# Reading a nanobody interface on a DUF427 protein

A proline, its rigid ring set in a strand of the target, offered a small nonpolar perch among largely polar neighbours. The target was a DUF427 domain-containing protein from leotiomyceta, possibly a single domain of it, and the binder was a nanobody. Every structure and outcome here was computed, so statements about binding are a model's predictions rather than measurements.

Target sequence: MQKITGMFHHHHDKDKSGSSHHATASINGTNIADANSYEFVEGTIYFPLSSLKDAESLLVPSNKQYTCPWKGESQYYDLQVGGQTYKDAAWAYPTPLAKAAHIKDHIAFDRSIVKTEKH

Starting nanobody: QVQLQESGGGLVQAGGSLRLSCTTSGFTSNIVLISWFRQAPGEEREFVGAIRLKGGKKYYADSVKGRFTISRDNAKNTFYLQMNSLKTEDTAVYYCAALALYLVTSKFSFYWGQGTQVTVSS

Here is the predicted structure of the unmutated complex.
């Protein structure tokens, strides 16, 4: 689709219209997310829910807690992949503070456990 | 909206048992997971356990494994937390929570009940 220049609304941090803005996540060779759009915050890829493979089986809430001063209260998850449990491998902000509204309905992964790539 | 109501809390002696209930209502068709959490005064919220609605797989925190059991009634609108061999460190407000996934709109929501107090005396 051709972009009409005056219609872009100048979204510097989300330049995905008309270009490839692709991200993937995998764990032990298994693809768990494949996104054609994402948010990038503090060096971390936040994947939309629609990009998760088998989201209903993937996520289990875990005990780890962290409250970010500007994002709000996080919810951590273990990941269930291929019969394996990966402790505290993901997090989301289910009720984000105003400055973090753009990562609502997104999930991030611990890069020491999950391989994430921007393409 | 999803509403959650806990009940069954109270005072119990250490070593005793208690069963909590969580009744769900509202638009419940997108709930994929029911979880139990607890929070003691001055402490952070702690995951206790969860049950997947599809397939019924259960998960428990290490601190409660072997002592706590999650179950679901035949009407499928009430979930139980059976707490056995209770310890004083189990004293907390217990909350149930629902994870709802709205996959068509790429949205998920986490709904909380108002909690029920459990006090374990020595």
């Amino acid at each position: 689709m051709q972009k009409i220049t005056g219609m872009f609304h100048h979204h510097h941090d989300k330049d995905k219209s008309g270009s490839s803005h692709h991200a993937t996540a995998s764990i032990n060779g298994t693809n768990i997310a494949d996104a054609n759009s994402y948010e990038f915050v503090e060096g971390t890829i936040y994947f939309p829910l629609s990009s998760l493979k088998d989201a209903e089986s993937l996520l289990v809430p875990s005990n780890k807690q962290y409250t970010c001063p500007w994002k709000g209260e996080s919810q951590y998850y273990d990941l269930q992949v291929g019969g394996q449990t990966y402790k505290d491998a993901a997090w989301a902000y289910p009720t984000p503070l105003a400055k973090a509204a753009h990562i609502k309905d997104h999930i991030a992964f611990d890069r020491s456990i999950v391989k994430t790539e921007k393409h | 909206q999803v509403q959650l109501q806990e009940s069954g809390g109270g005072l119990v002696q250490a070593g005793g048992s208690l069963r909590l209930s969580c009744t769900t209502s509202g638009f419940t068709s997108n709930i994929v997971l029911i979880s139990w959490f607890r929070q003691a005064p001055g402490e952070e919220r702690e995951f206790v356990g969860a049950i997947r609605l599809k397939g019924g797989k259960k998960y428990y925190a290490d601190s409660v494994k072997g002592r706590f059991t999650i179950s679901r009634d035949n009407a499928k609108n009430t979930f139980y937390l059976q707490m056995n061999s209770l310890k004083t460190e189990d004293t907390a407000v217990y909350y149930c929570a629902a994870l709802a996934l709205y996959l068509v709109t790429s949205k998920f929501s986490f709904y909380w009940g108002q909690g029920t107090q459990v006090t374990v005396s020595s």

Numbering runs sequentially along each chain, without an antibody scheme. At the start, that proline, target Pro61, lay against binder Leu33, Phe47 and Phe110. Arg52, in the binder's CDR2 loop, hydrogen-bonded to the backbone of target Glu56 and Ser57, while CDR3 covered target Leu49, Ser50 and Asp105. A script made each candidate by applying swaps to the working design, the best one up to that point.

## The loops around target Leu49, Glu56 and Pro61

S35N/L101V/S106D/F108P gave a poorer predicted binder. In CDR3, Leu101 and Phe108 had covered target Leu49 and Ser106 had hydrogen-bonded to target Ser50, while Ser35 in CDR1 only grazed target Pro61. The candidate could not be placed reliably. Proline lacks an amide hydrogen and may have disrupted the backbone bond from position 108 to target Asp105, but no swap was tested alone.

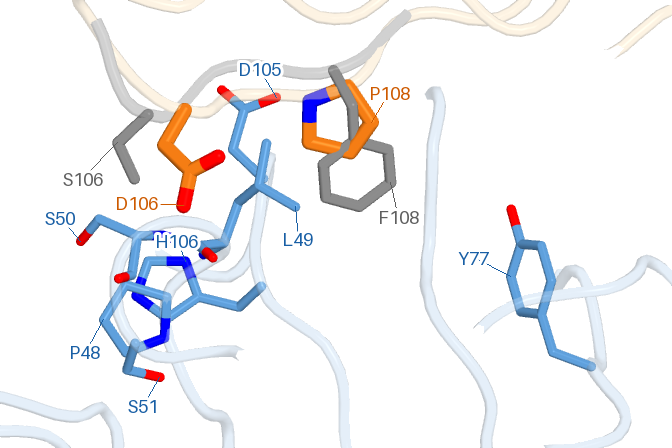
F108P and S106D overlaid on the earlier pose near target Leu49, Ser50 and Asp105, with old side chains gray, new ones orange and target residues blue. Throughout, dashed lines are the polar contacts of just the one model drawn; the text counts only contacts that most of the models share.

With V32I/S106G/S109K, predicted affinity decreased. Val32 in CDR1 had rested against target Glu56, and Ser109 in CDR3 had no lasting partner. Glycine removed the Ser106 hydroxyl from beside target Ser50, a possible cost, though no dependable structure emerged to confirm it.

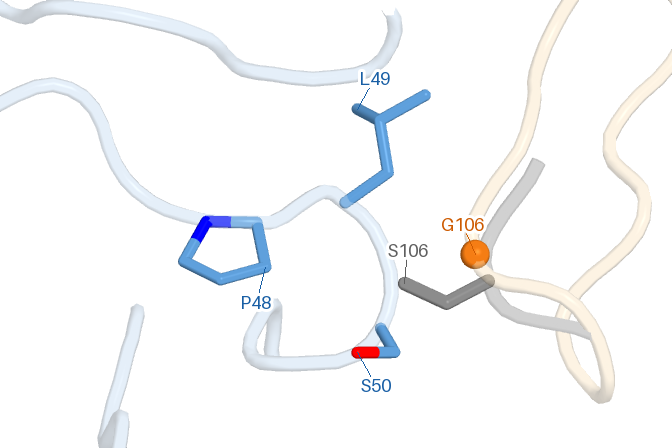
S106G beside target Pro48, Leu49 and Ser50.

K54S/K107Q underperformed in silico. Lys54 in CDR2 had brushed target Glu56, and Lys107 in CDR3 had leaned on target Asp105. Removing positive charges near these acids may have weakened the attraction, but the new contacts were uncertain.

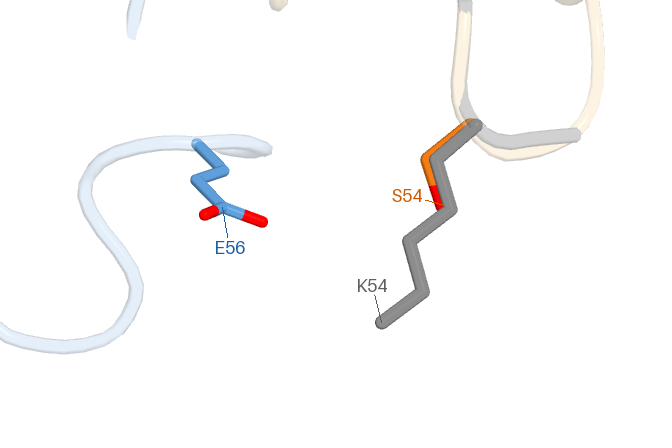
K54S overlaid on the earlier pose, with target Glu56.

After L33F/R52Q/L103K, the modelled interface deteriorated, leaving no trustworthy pose. Leu33 in CDR1 had met target Pro61, and Leu103 in CDR3 target Leu49. Plausible costs included crowding the proline, putting a charge beside the leucine, and losing Arg52's long reach to the target backbone.

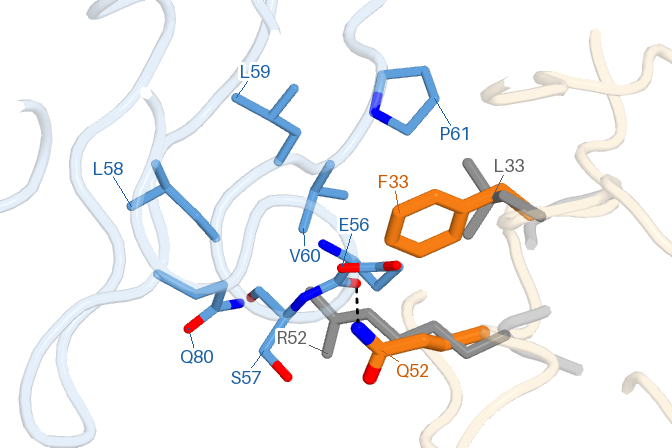
R52Q and L33F with target Glu56, Ser57, Pro61 and Gln80.

S35W/L101H/F108H was a poorer predicted binder, and its placement was unresolved. Binder Leu101 and Phe108 had given target Leu49 a hydrophobic cover that the more polar histidines probably supplied less well. Tryptophan also added considerable bulk near target Pro61.

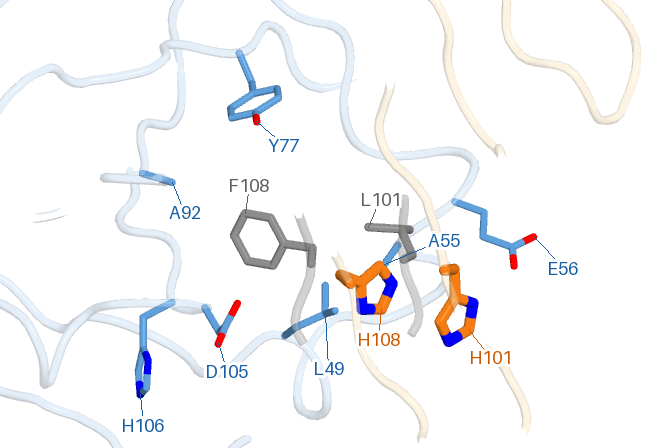
F108H and L101H overlaid on the earlier pose near target Leu49, Ala55, Ala92 and Asp105.

V32L/L53G/F108I outperformed the starting nanobody in silico by a wide margin and became the working design. The pose shifted. Phe108 had lain against target Leu49, Ala92, Asp105 and His106, whereas Ile108 sat against Leu49 and Ser50, with a backbone hydrogen bond to the latter. Binder Phe110 now filled much of the vacated site, contacting target Leu49, Ala92, Pro94 and Asp105, and binder Ser109 hydrogen-bonded to Asp105.

Leu32 kept the valine's contact with target Glu56. In CDR2, Leu53 had lacked a steady partner, but Gly53 and its neighbour Lys54 both made backbone bonds to Glu56, perhaps helped by glycine's flexibility. Binder Phe37 and Arg52 gained target Gln75 and Gln80 respectively, while Leu101 lost target Ala55. The credit belonged to the swaps as a set.

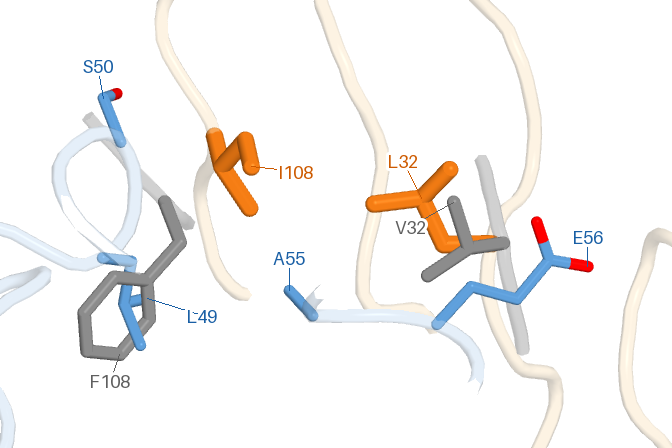
F108I and V32L near target Leu49, Ser50 and Glu56, with the old binder overlaid on the new pose.

## CDR3 beside target Pro94 and Asp105

R52M/I108L/F110S sharply decreased predicted affinity, and no reliable complex resulted. Methionine could not reproduce Arg52's side-chain hydrogen bonds to target Ser57 and Gln80, and serine was presumably too small and polar to replace Phe110 between target Leu49 and Pro94. Any effect of the milder I108L was obscured.

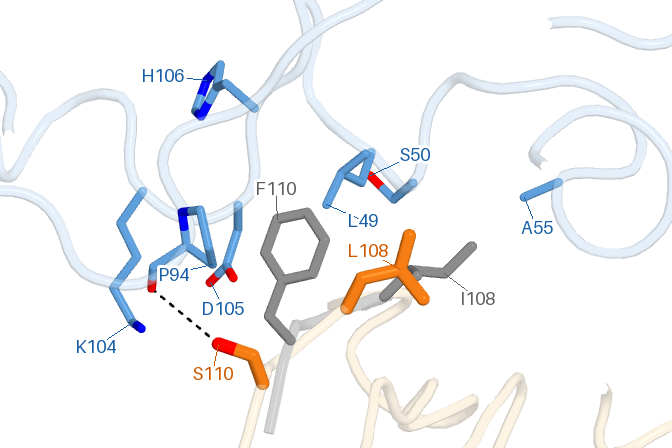
F110S and I108L with target Leu49, Ser50, Pro94 and Asp105.

S106G/F110W made a poorer predicted binder. Gly106 preserved the backbone bond to target Ser50. Trp110 retained target Pro94 and gained packing and a hydrogen bond with Tyr77, but gave up Leu49, Ala92 and Asp105, suggesting that the larger ring fitted the site less well. Binder Tyr59 also lost its hydrogen bond to target Gln80.

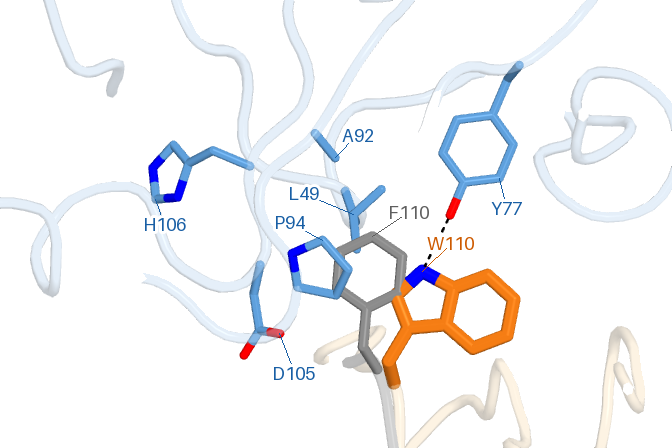
F110W among target Leu49, Tyr77, Ala92, Pro94 and Asp105.

Y59L/S106R/F110I left predicted affinity about level and was not carried forward. Leu59 in CDR2 still met target Val60, without tyrosine's bond to Gln80, and Ile110 held only target Leu49 and Pro94. Binder positions 106 and 108 lost their backbone bonds to target Ser50, and Trp112 lost target Pro94. Hydrophobic cover at 110 may have sufficed, but the contacts did not explain why these losses cost so little.

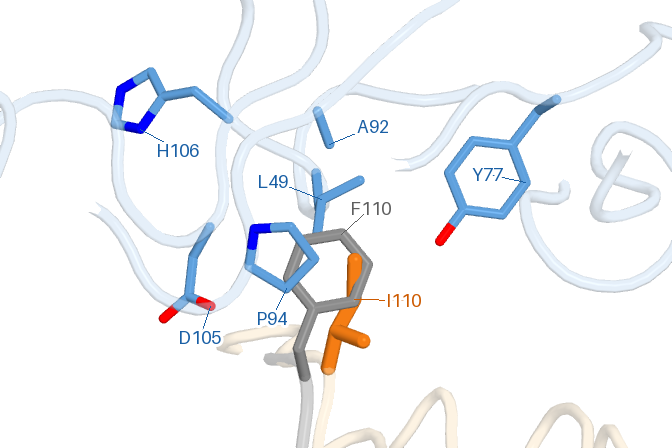
F110I among target Leu49, Ala92, Pro94 and Asp105.

Under G53N/K107S/F110M, the modelled interface deteriorated severely and the binding arrangement became uncertain. Lys107 had only skimmed target Ser50, so the other swaps were likelier causes. Asparagine might have disturbed Gly53's backbone bond to target Glu56, and flexible methionine lacked the flat face that Phe110 presented to the target.

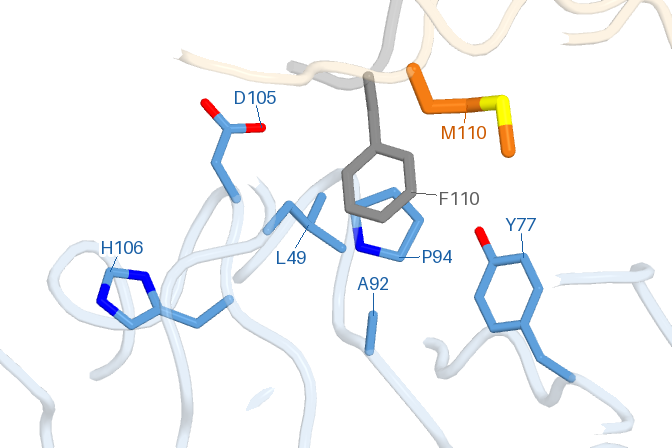
F110M with target Leu49, Tyr77, Pro94 and Asp105.

R52K/I108S/S109K/F110M underperformed heavily in silico, without a credible pose. It altered consecutive CDR3 residues that had held target Leu49, Ser50 and Asp105, and serine at 108 probably left Leu49 less covered. Lysine kept Arg52's charge but not its broad, hydrogen-bonding guanidinium group.

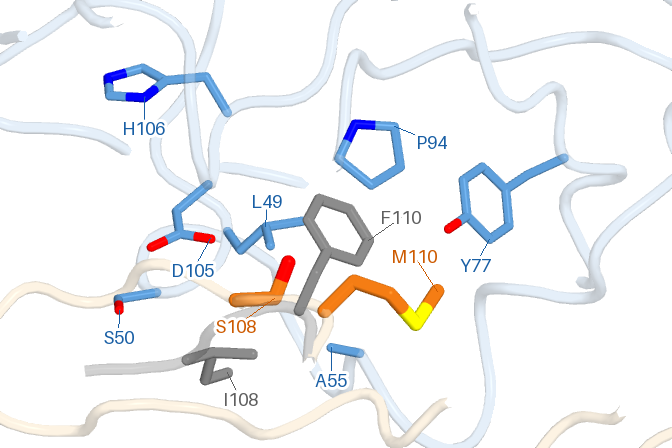
F110M and I108S overlaid on the earlier pose near target Leu49, Ser50, Pro94 and Asp105.

## Target Glu56 and the rim of the interface

With T28G/K54S, predicted affinity increased, and both swaps entered the working design. Position 28 in CDR1 had no stable target contact before or after. Ser54 kept lysine's backbone bond to target Glu56 and added a side-chain hydrogen bond, a short hydroxyl being well suited to a nearby carboxylate. That was the likelier source of the gain, although K54S had fared differently with K107Q in the starting nanobody.

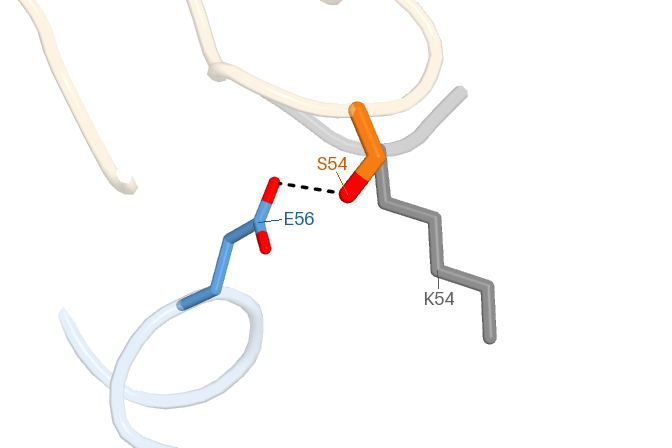
K54S beside target Glu56.

N30K/G56N/Y102N/S106G produced a better predicted binder and became the working design. Positions 30, 56 and 102, in CDR1, CDR2 and CDR3 respectively, made no persistent target contact in either form. Gly106 retained the backbone bond to target Ser50, and neighbouring Lys107 settled against target Asp105. A subtle loop adjustment was possible, but the contacts did not identify the responsible swap.

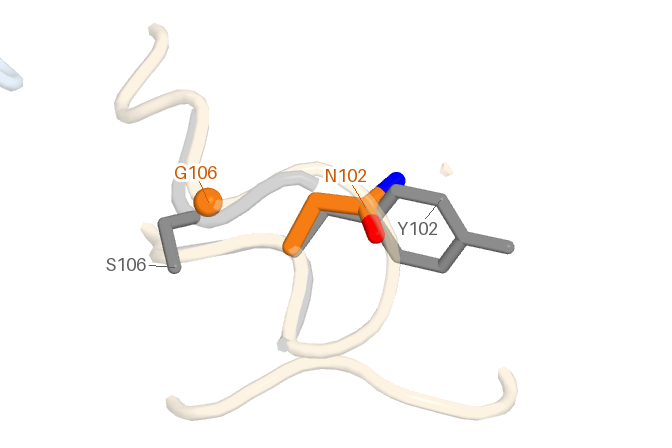
S106G and Y102N, with no target residue near enough to be drawn.

## Across the face, from target Asp105 to Pro61

K30R/S54K/S109K/F110W was a far poorer predicted binder that could not be positioned with confidence. Lys30 had no steady partner, but Ser54 and Ser109 had hydrogen-bonded to target Glu56 and Asp105. Lysines, despite their complementary charge, may have been too long for those spots, and tryptophan may again have fitted Phe110's site badly.

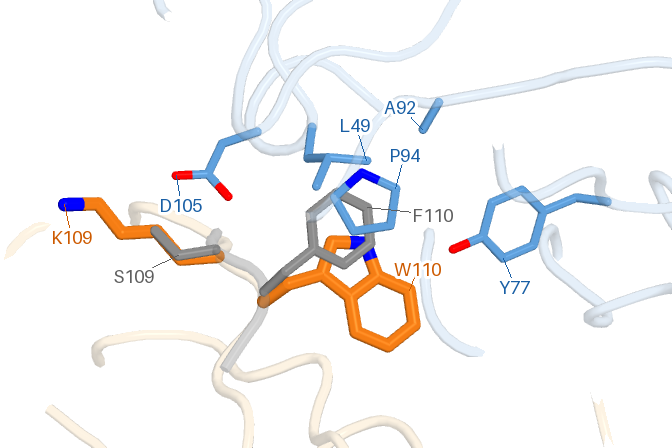
F110W and S109K with target Leu49, Tyr77, Pro94 and Asp105.

Following L33V/I108H, predicted affinity decreased steeply. His108 kept isoleucine's contacts with target Leu49 and Ser50, though with a more polar side chain. The shorter Val33 left target Pro61 and only grazed Glu56. Binder Ala50 also lost Pro61, Phe47 its packing against target Asn63, and Lys107 its packing against target Asp105. New contacts from binder Phe37 to Pro61 and Phe110 to target Tyr77 evidently did not compensate.

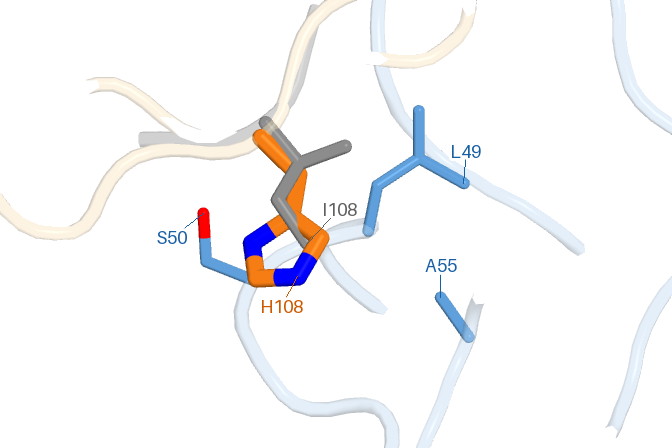
I108H beside target Leu49, Ser50 and Ala55.

A50V/R52L/G53K, all in CDR2, made the modelled interface deteriorate greatly. Val50 still touched target Pro61, and Lys53 formed a salt bridge with target Glu56, which Gly53 had by then scarcely contacted. However, Leu52 lost arginine's bonds to target Glu56, Ser57 and Gln80, Ser54 lost its bonds to Glu56, and Leu33 left Pro61. The new charge pair apparently could not replace that network.

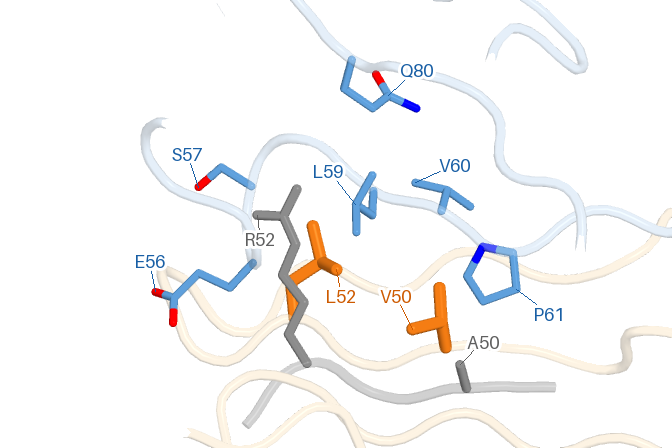
R52L and A50V with target Glu56, Ser57, Pro61 and Gln80.

S54A/Y59L/L99F/S109K underperformed badly in silico and gave no dependable pose. It removed the serine hydroxyls that had engaged target Glu56 and Asp105. Leu99 in CDR3 had lightly touched target Leu49 and Leu59, where phenylalanine might have been crowded. Y59L, facing target Val60, was a weaker suspect, having appeared in a candidate that held level.

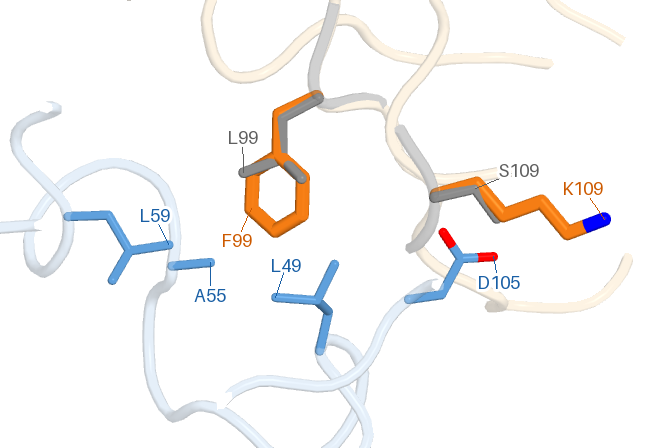
L99F and S109K overlaid on the earlier pose near target Leu49, Leu59 and Asp105.

## The interface as a whole

The best design combined V32L/L53G/F108I, T28G/K54S and N30K/G56N/Y102N/S106G. It was a far better predicted binder than the starting nanobody, with a confidently modelled interface.

Final nanobody: QVQLQESGGGLVQAGGSLRLSCTTSGFGSKILLISWFRQAPGEEREFVGAIRGSGNKKYYADSVKGRFTISRDNAKNTFYLQMNSLKTEDTAVYYCAALALNLVTGKISFYWGQGTQVTVSS

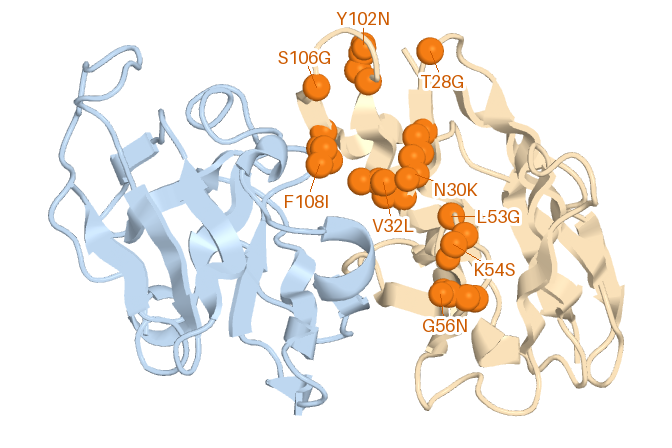
The whole final complex, with the target pale blue, the binder pale orange and side chains that differ from the start as orange spheres.

The predictions favored hydrophobic cover for target Leu49 and Pro94, supplied by binder Ile108 and Phe110, with isoleucine tolerated at 110 in one combination. Around target Pro61, they favored nonpolar Leu33, Phe47 and Ala50. Polar contacts completed the binder's face: Arg52 reached the target backbone and Gln80, the small hydroxyls of Ser54 and Ser109 met target Glu56 and Asp105, and Lys107 and framework Arg45 formed salt bridges with target Asp105 and Glu73. Glycine served at binder positions 53 and 106.

The predictions disfavored candidates that replaced Arg52, resized Leu33, put a polar residue at 108, introduced lysine at 109, or placed serine, methionine or tryptophan at 110. Because every swap came with others, each of these preferences remained an inference from combinations.